Our target was the low molecular weight protein-tyrosine-phosphatase PtpB from Staphylococcus.

Here is its sequence: MRIIFVCTGNTCRSPMAEGIAKSVMPEHDIASRGIMAHQQQPLAQNTQRLLHQNGYPQKEHSEPLTEKDVNADIILTMTPDHTHLIRSIYGNDVNVQTLTSFVGSNGYVKDPFGGSIAVYEETFKQLKDLVLKLKDQIPEA

And here is the starting minibinder: SEKKKKELKEAMDKPMEENREGKGNAETYLKLKEKIGQFDLSEHQKRMVDKQIKKLVKIAEAEEDSDEEKILRKAILGLLRPFVKRLVA

Co-folded model of the target and the binder:
């Protein structure tokens, strides 16, 4: 399956989810994007650190979400606001929902931007748990 | 500049306050739209946000306090708020 994780800037949250997902479900086509990403921005330092420390792959730089991405098998967002924006921008027929909703969990993944390494570690742990649940729910084909 | 940063913060303060009160106002959205060009956004991103605020204004003019307005307002404000936070830091 082609699965795209989406946050705002594609520097903090969605690259974490991508790196974890590529490691635990390598049979799927995994990417991440930002609704308002600048092209070619580095990942947040703490995101880079956590991916490296856990041996997960990391993308080189941020990438914006574009119309070419909306044909993915599923788009998984960090927050309900992301989901609503994607539907407003690209249409209500896009297969998009929050990662937490997809796996049957409550809440959403808060933006760790500007936070300490401890805040990023909490986000990373949350995303790892959510991605492992995602793996259990996605059929292998 | 410091003047531009202050103007952007003021443009966000009113709609943020109204959103916390569960309210929306088409005039407030239009005032925010007027300042989008001053945000640290690419030209493509400015056009995209401008288009979404125009949509929000039309919804607000058709029916005040609609669920659709509340959802889109929250999403737009959440999208823009980090850019104001960066200016203050």
């Amino acid at each position: 399956m082609r699965i795209i994780f989406v946050c705002t800037g594609n520097t903090c949250r969605s690259p974490m989810a991508e790196g974890i997902a590529k490691s635990v479900m390598p049979e799927h086509d995994i990417a991440s994007r930002g609704i308002m990403a600048h092209q070619q921005q580095p990942l947040a330092q703490n995101t880079q650190r956590l991916l490296h420390q856990n041996g997960y792959p990391q993308k080189e730089h941020s990438e914006p979400l574009t119309e070419k991405d909306v044909n993915a098998d599923i788009i998984l967002t960090m927050t309900p606001d992301h989901t609503h924006l994607i539907r407003s921008i690209y249409g209500n027929d896009v297969n998009v929902q929050t990662l937490t909703s997809f796996v049957g969990s409550n809440g959403y993944v808060k933006d760790p931007f500007g936070g300490s390494i401890a805040v990023y570690e909490e986000t990373f742990k949350q995303l790892k748990d959510l991605v492992l649940k995602l793996k259990d729910q996605i059929p292998e084909a | 500049s410091e003047k531009k940063k202050k103007e952007l913060k003021e443009a966000m303060d009113k709609p943020m306050e109204e959103n916390r009160e569960g309210k929306g106002n088409a005039e407030t959205y239009l005032k925010l739209k007027e300042k989008i060009g001053q945000f640290d956004l690419s030209e493509h991103q400015k056009r995209m946000v401008d288009k979404q605020i125009k949509k929000l204004v039309k919804i607000a003019e058709a029916e005040e306090d609609s669920d659709e307005e509340k959802i889109l307002r929250k999403a737009i404000l959440g999208l823009l708020r980090p850019f104001v936070k960066r200016l203050v830091a």

Every structure and every effect on binding here is a computed estimate, presumably reasonable, but never measured.

The first variant carried Lys51Ile, in helix 3 of the binder. We couldn't say what the lysine touched, because the starting design had no reliable placement on PtpB. As a result of Lys51Ile, predicted affinity increased greatly, and this became the template, the design on which the next mutation was made. The isoleucine had no consistent partner on the target, so direct contacts didn't explain the gain.

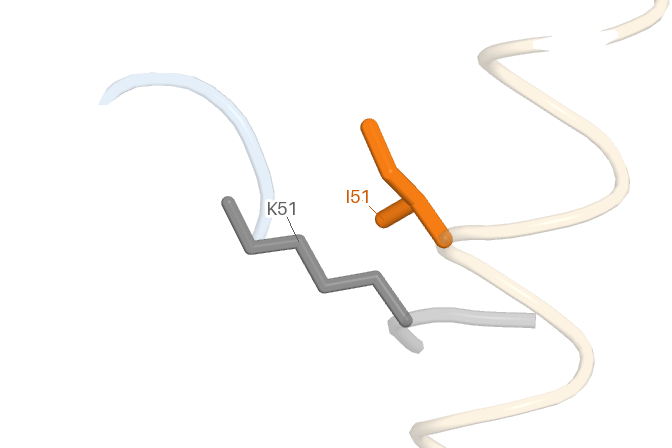
Lys51Ile, with the old side chain in gray and the new one in orange; target residues, blue in close-ups, were too distant to draw here. Dashes in these pictures mark polar contacts in a single prediction; the text follows the consensus of the predictions, so the two can differ.

Next came His44Glu, also in helix 3. The histidine hydrogen-bonded to the backbone of target Ile35 and rested against target Pro64. When His44Glu was introduced, the modelled complex was far weaker, and the template stayed as it was. The binder could no longer be placed with confidence. Presumably a carboxylate couldn't replace a ring able both to donate a hydrogen bond and to cover a proline.

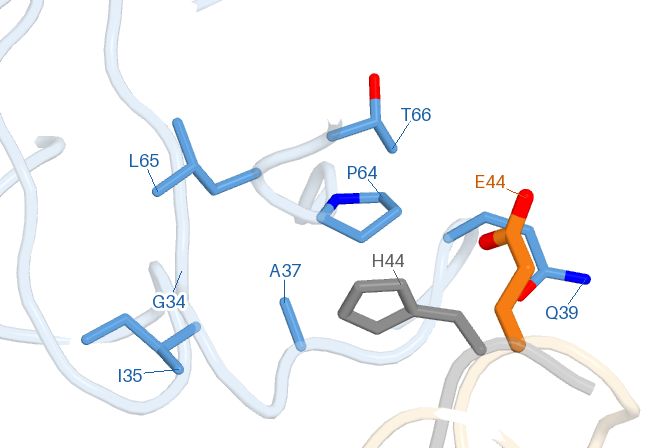
His44Glu laid onto the template's pose, with target Ile35, Pro64 and their neighbours.

Over in helix 4, Leu80Phe replaced a leucine that only grazed target Met36. For Leu80Phe, predicted binding was about steady, and the leucine stayed. The ring merely brushed the same methionine, while binder Arg47 lost its salt bridge to target Glu67. The position was probably too peripheral for extra bulk to help.

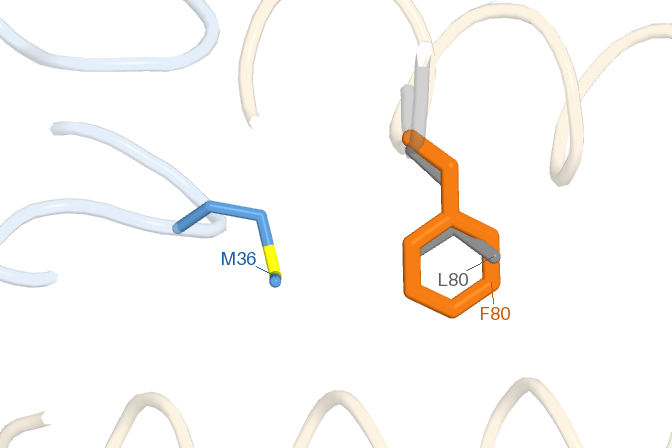
Leu80Phe beside target Met36.

Ser42Glu took us to the loop before helix 3, where the serine lay against target His38. Bottom line on Ser42Glu: much poorer predicted binding, so it was dropped. There was no dependable pose to inspect, but glutamate may have been too long for this spot.

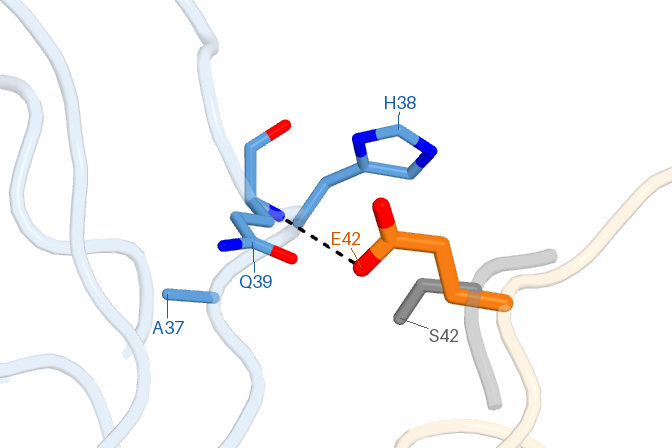
Ser42Glu with target Ala37, His38 and Gln39.

Arg86Met changed a helix 4 arginine that formed a salt bridge with target Asp111 and leaned on target Phe113. As a result of this mutation, computed affinity increased, and Met86 joined the template. The salt bridge was gone, but the contact with the ring remained. A nonpolar side chain likely suited that aromatic surface, and an exposed salt bridge is often worth little, since water competes for both charges.

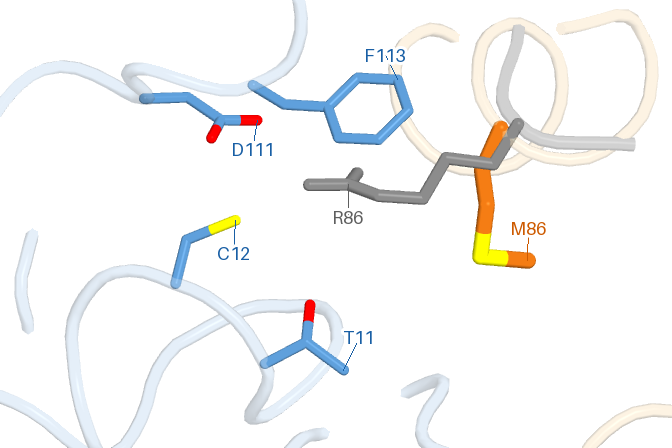
Arg86Met with target Thr11, Cys12, Asp111 and Phe113.

Gly78Asn, in the same helix, added a side chain where glycine had scarcely reached target Asp81. With Gly78Asn introduced, the predicted complex was tighter, and the mutation was carried forward. The asparagine hydrogen-bonded to that aspartate, and binder Leu72 settled against target Ser88. Either contact may have helped, at least in this particular template.

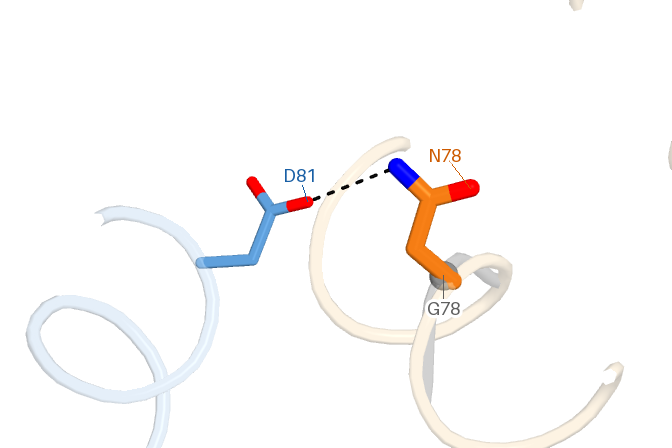
Gly78Asn beside target Asp81.

Then we returned to the loop serine that touched target His38, with Ser42Asp. For this mutation, modelled binding was roughly level, and the template kept serine. The aspartate held on to the histidine and added a hydrogen bond to the backbone of target Gln39. Now compare that with glutamate: the same charge, one carbon longer. Length, more than charge, seemed to have been the earlier trouble.

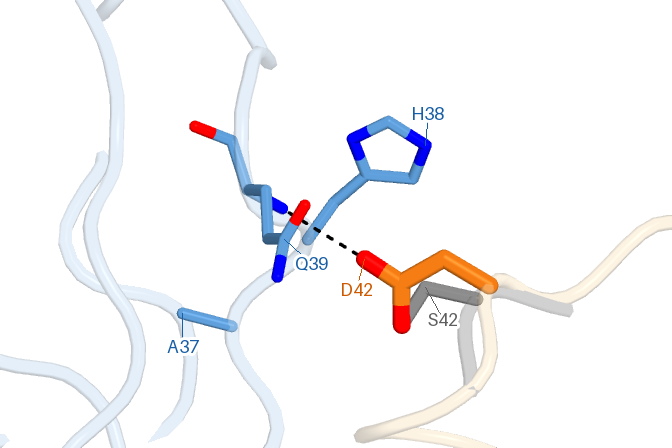
Ser42Asp with target Ala37, His38 and Gln39.

Gln45Ser shortened a helix 3 glutamine that hydrogen-bonded to the backbone of target Met36 and lay along target Ala37 and His38. The bottom line here was far poorer predicted binding, and glutamine stayed. Serine only skimmed those residues. Binder Met86 picked up target His38, but binder Ser42, Arg47 and Met48 lost their respective contacts with target His38, Glu67 and Ile35. The glutamine's reach apparently helped seat this whole stretch of the binder.

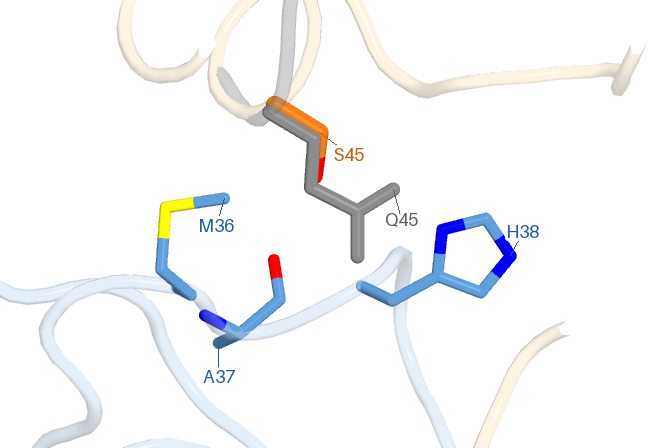
Gln45Ser with target Met36, Ala37 and His38.

Leu79Ser replaced a helix 4 leucine nestled among target Thr8, Ile35, Met36 and Leu85. After this mutation, predicted affinity more or less held, and the template was unchanged. Serine made only glancing contacts, and binder Met48 and Ala75 lost some packing. But binder Gln52, Lys55 and Asn78 closed onto target Leu85, Ser88 and Asp81, respectively, which may have made up the difference.

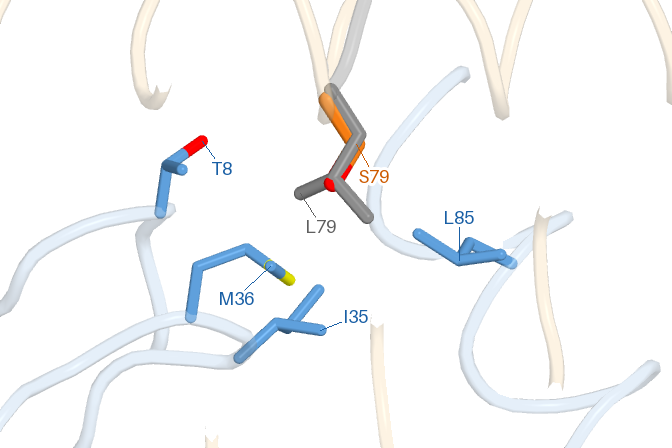
Leu79Ser with target Thr8, Ile35, Met36 and Leu85.

Gln52Met altered a helix 3 glutamine in faint contact with target Leu85 and Ile89. When it was introduced, the modelled complex was essentially no different in strength, and it wasn't kept. The methionine found target Met36, and binder Lys55 pressed against target Ser88. Meanwhile, binder Met48 let go of target Ile35 and Ile89, and binder Lys74 lost its salt bridge to target Asp81. It looked like an even trade.

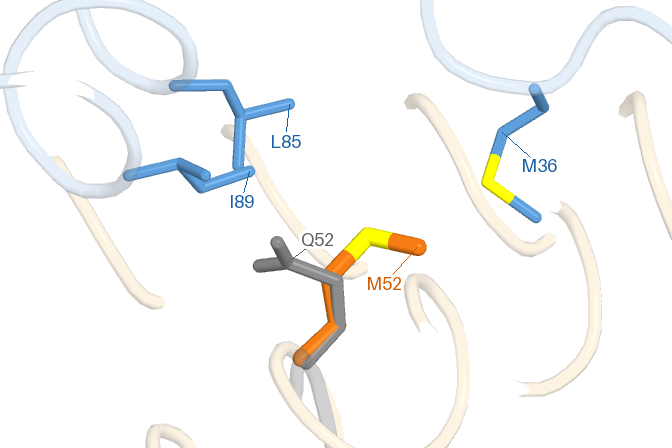
Gln52Met with target Met36, Leu85 and Ile89.

Ser42Tyr put an aromatic ring in place of the loop serine beside target His38. For Ser42Tyr, predicted binding was much lower, so serine remained. The tyrosine still touched the histidine, but binder Gln45 came away from target Ala37. Taken with glutamate and aspartate, this suggested room for only a short side chain.

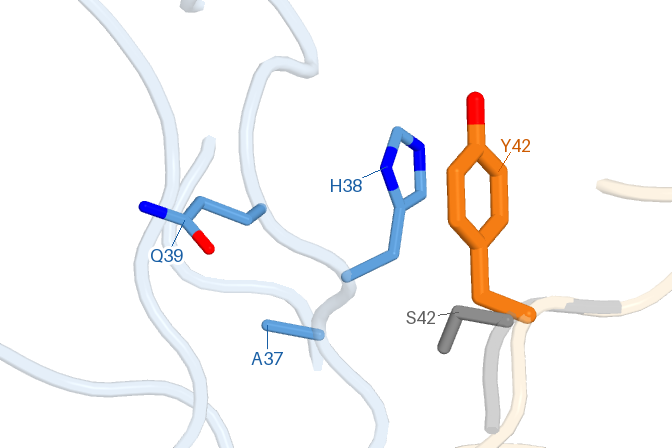
Ser42Tyr with target Ala37, His38 and Gln39.

Lys55Tyr replaced a helix 3 lysine that hydrogen-bonded to both the backbone and the side chain of target Ser88. Bottom line on Lys55Tyr: much poorer computed binding, and no change of template. The tyrosine sat against that serine and kept the backbone bond, but not the side-chain one. Elsewhere on the binder, Gln52 and Leu79 gained packing, Met48 and Ala75 lost some, and Lys74 lost its salt bridge. A flexible amine probably served the serine's oxygens better than a rigid phenol.

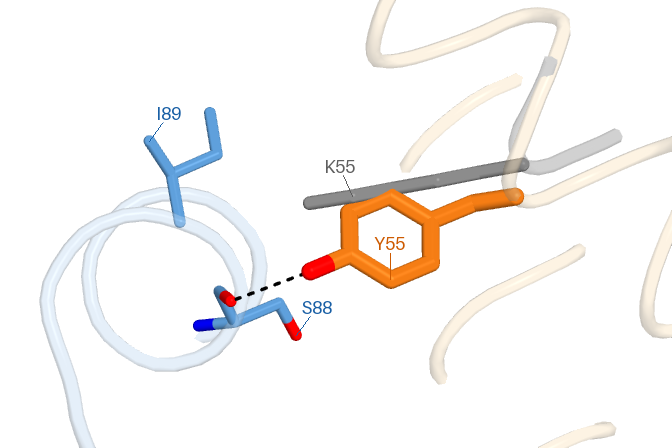
Lys55Tyr with target Ser88 and Ile89.

Ala75Lys lengthened a helix 4 alanine that lay against target Asp81 and Leu85. As a result, predicted affinity decreased sharply, and alanine stayed. Yet the lysine kept those contacts, and added a salt bridge to target Asp81 and a hydrogen bond to target His84. Look at the rest of the binder, though: Lys74 lost its own bridge to that aspartate, Leu72 left target Ser88, and Met48 left target Ile35. The long, charged side chain may have crowded a close-fitting spot and competed with its neighbour.

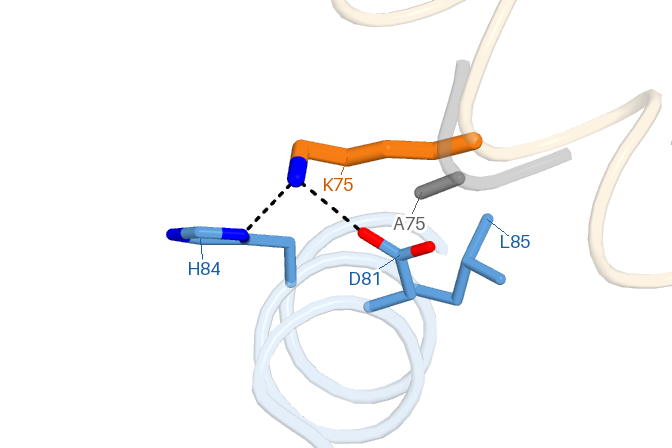
Ala75Lys with target Asp81, His84 and Leu85.

Leu79Val revisited the helix 4 leucine that contacted target Thr8, Ile35, Met36 and Leu85. When valine was introduced, the predicted complex was tighter, and this became the template. Of those partners, valine kept Met36 and Leu85. Binder Ile51, Gln52 and Lys55 now rested on target Ile89, Leu85 and Ser88, respectively, although binder Met48 and Ala75 lost some packing. A smaller residue perhaps let helix 3 resettle, much as serine had, while valine also preserved nonpolar contact.

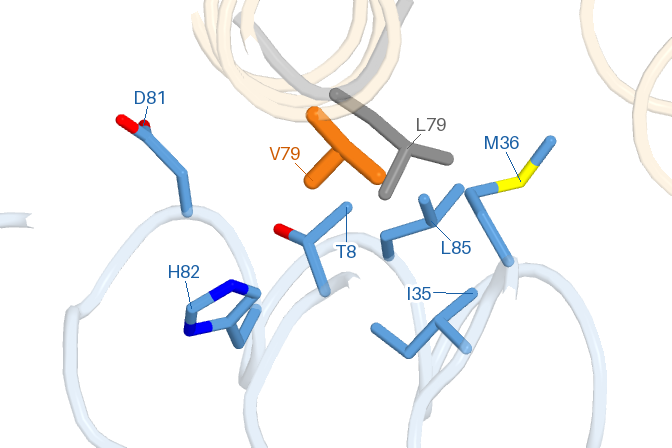
Leu79Val with target Thr8, Ile35, Met36, Asp81, His82 and Leu85.

Asn78Gly then removed the helix 4 asparagine, which hydrogen-bonded to target Asp81 and lay against it. For this reversal, expected binding was about steady, and the template retained asparagine. Glycine hardly reached the aspartate, but binder Val79 now touched it. That may have compensated, so the asparagine's value seemed to depend on its surroundings.

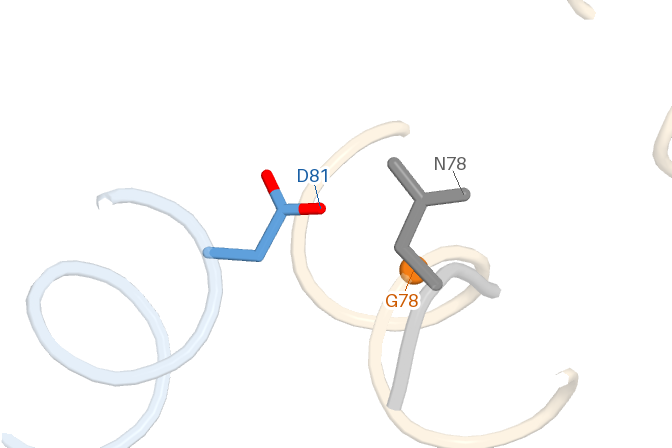
Asn78Gly beside target Asp81.

Val79Ile added a carbon to the helix 4 valine resting on target Met36 and Leu85. Bottom line on Val79Ile: predicted binding was largely unaffected, and valine stayed. Isoleucine kept both partners and also reached target Asp81 and His82, while binder Leu72 met target Leu85. Either beta-branched side chain apparently sufficed, and the added contacts brought no clear benefit.

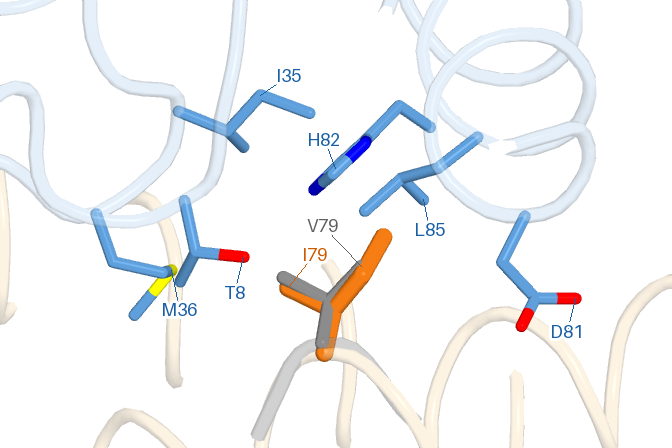
Val79Ile with target Thr8, Ile35, Met36, Asp81, His82 and Leu85.

So the best design combined Lys51Ile, Gly78Asn, Leu79Val and Arg86Met. It had a confidently modelled interface and was predicted to bind far better than the start.

Here is its sequence: SEKKKKELKEAMDKPMEENREGKGNAETYLKLKEKIGQFDLSEHQKRMVDIQIKKLVKIAEAEEDSDEEKILRKAILNVLRPFVKMLVA

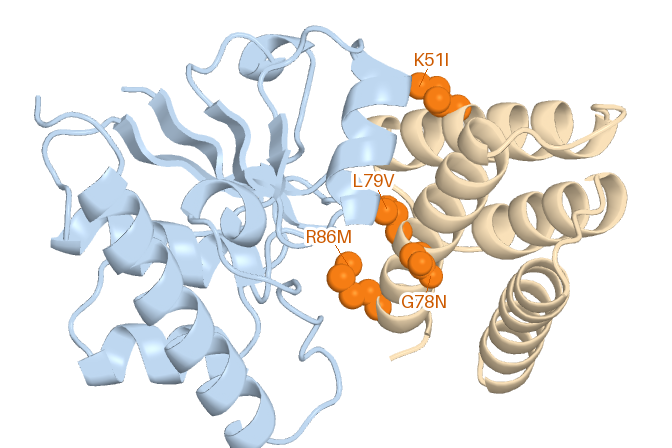
The final complex, with the target in pale blue, the binder in pale orange and the side chains that differ from the start as orange spheres.

What, then, did PtpB want from a binder? Along helix 3, the predictions favored polar side chains of particular shape and reach: His44 and Gln45 bonding to the target's loop backbone at Ile35 and Met36, and Lys55 bonding to target Ser88. Between them, they strongly favored isoleucine over lysine at binder position 51, which ended up against target Ile89.

Along helix 4, they favored nonpolar residues of modest size: alanine at 75, valine or isoleucine at 79 against target Met36 and Leu85, and methionine at 86 against target Phe113. Binder Asn78, facing target Asp81, helped in one setting and was dispensable in another. In the binder's loop, position 42 did best with a short residue, serine or aspartate.

And they argued against a long or bulky residue at binder position 42, glutamate at 44, serine at 45, tyrosine at 55 and lysine at 75, even though that lysine offered a new salt bridge.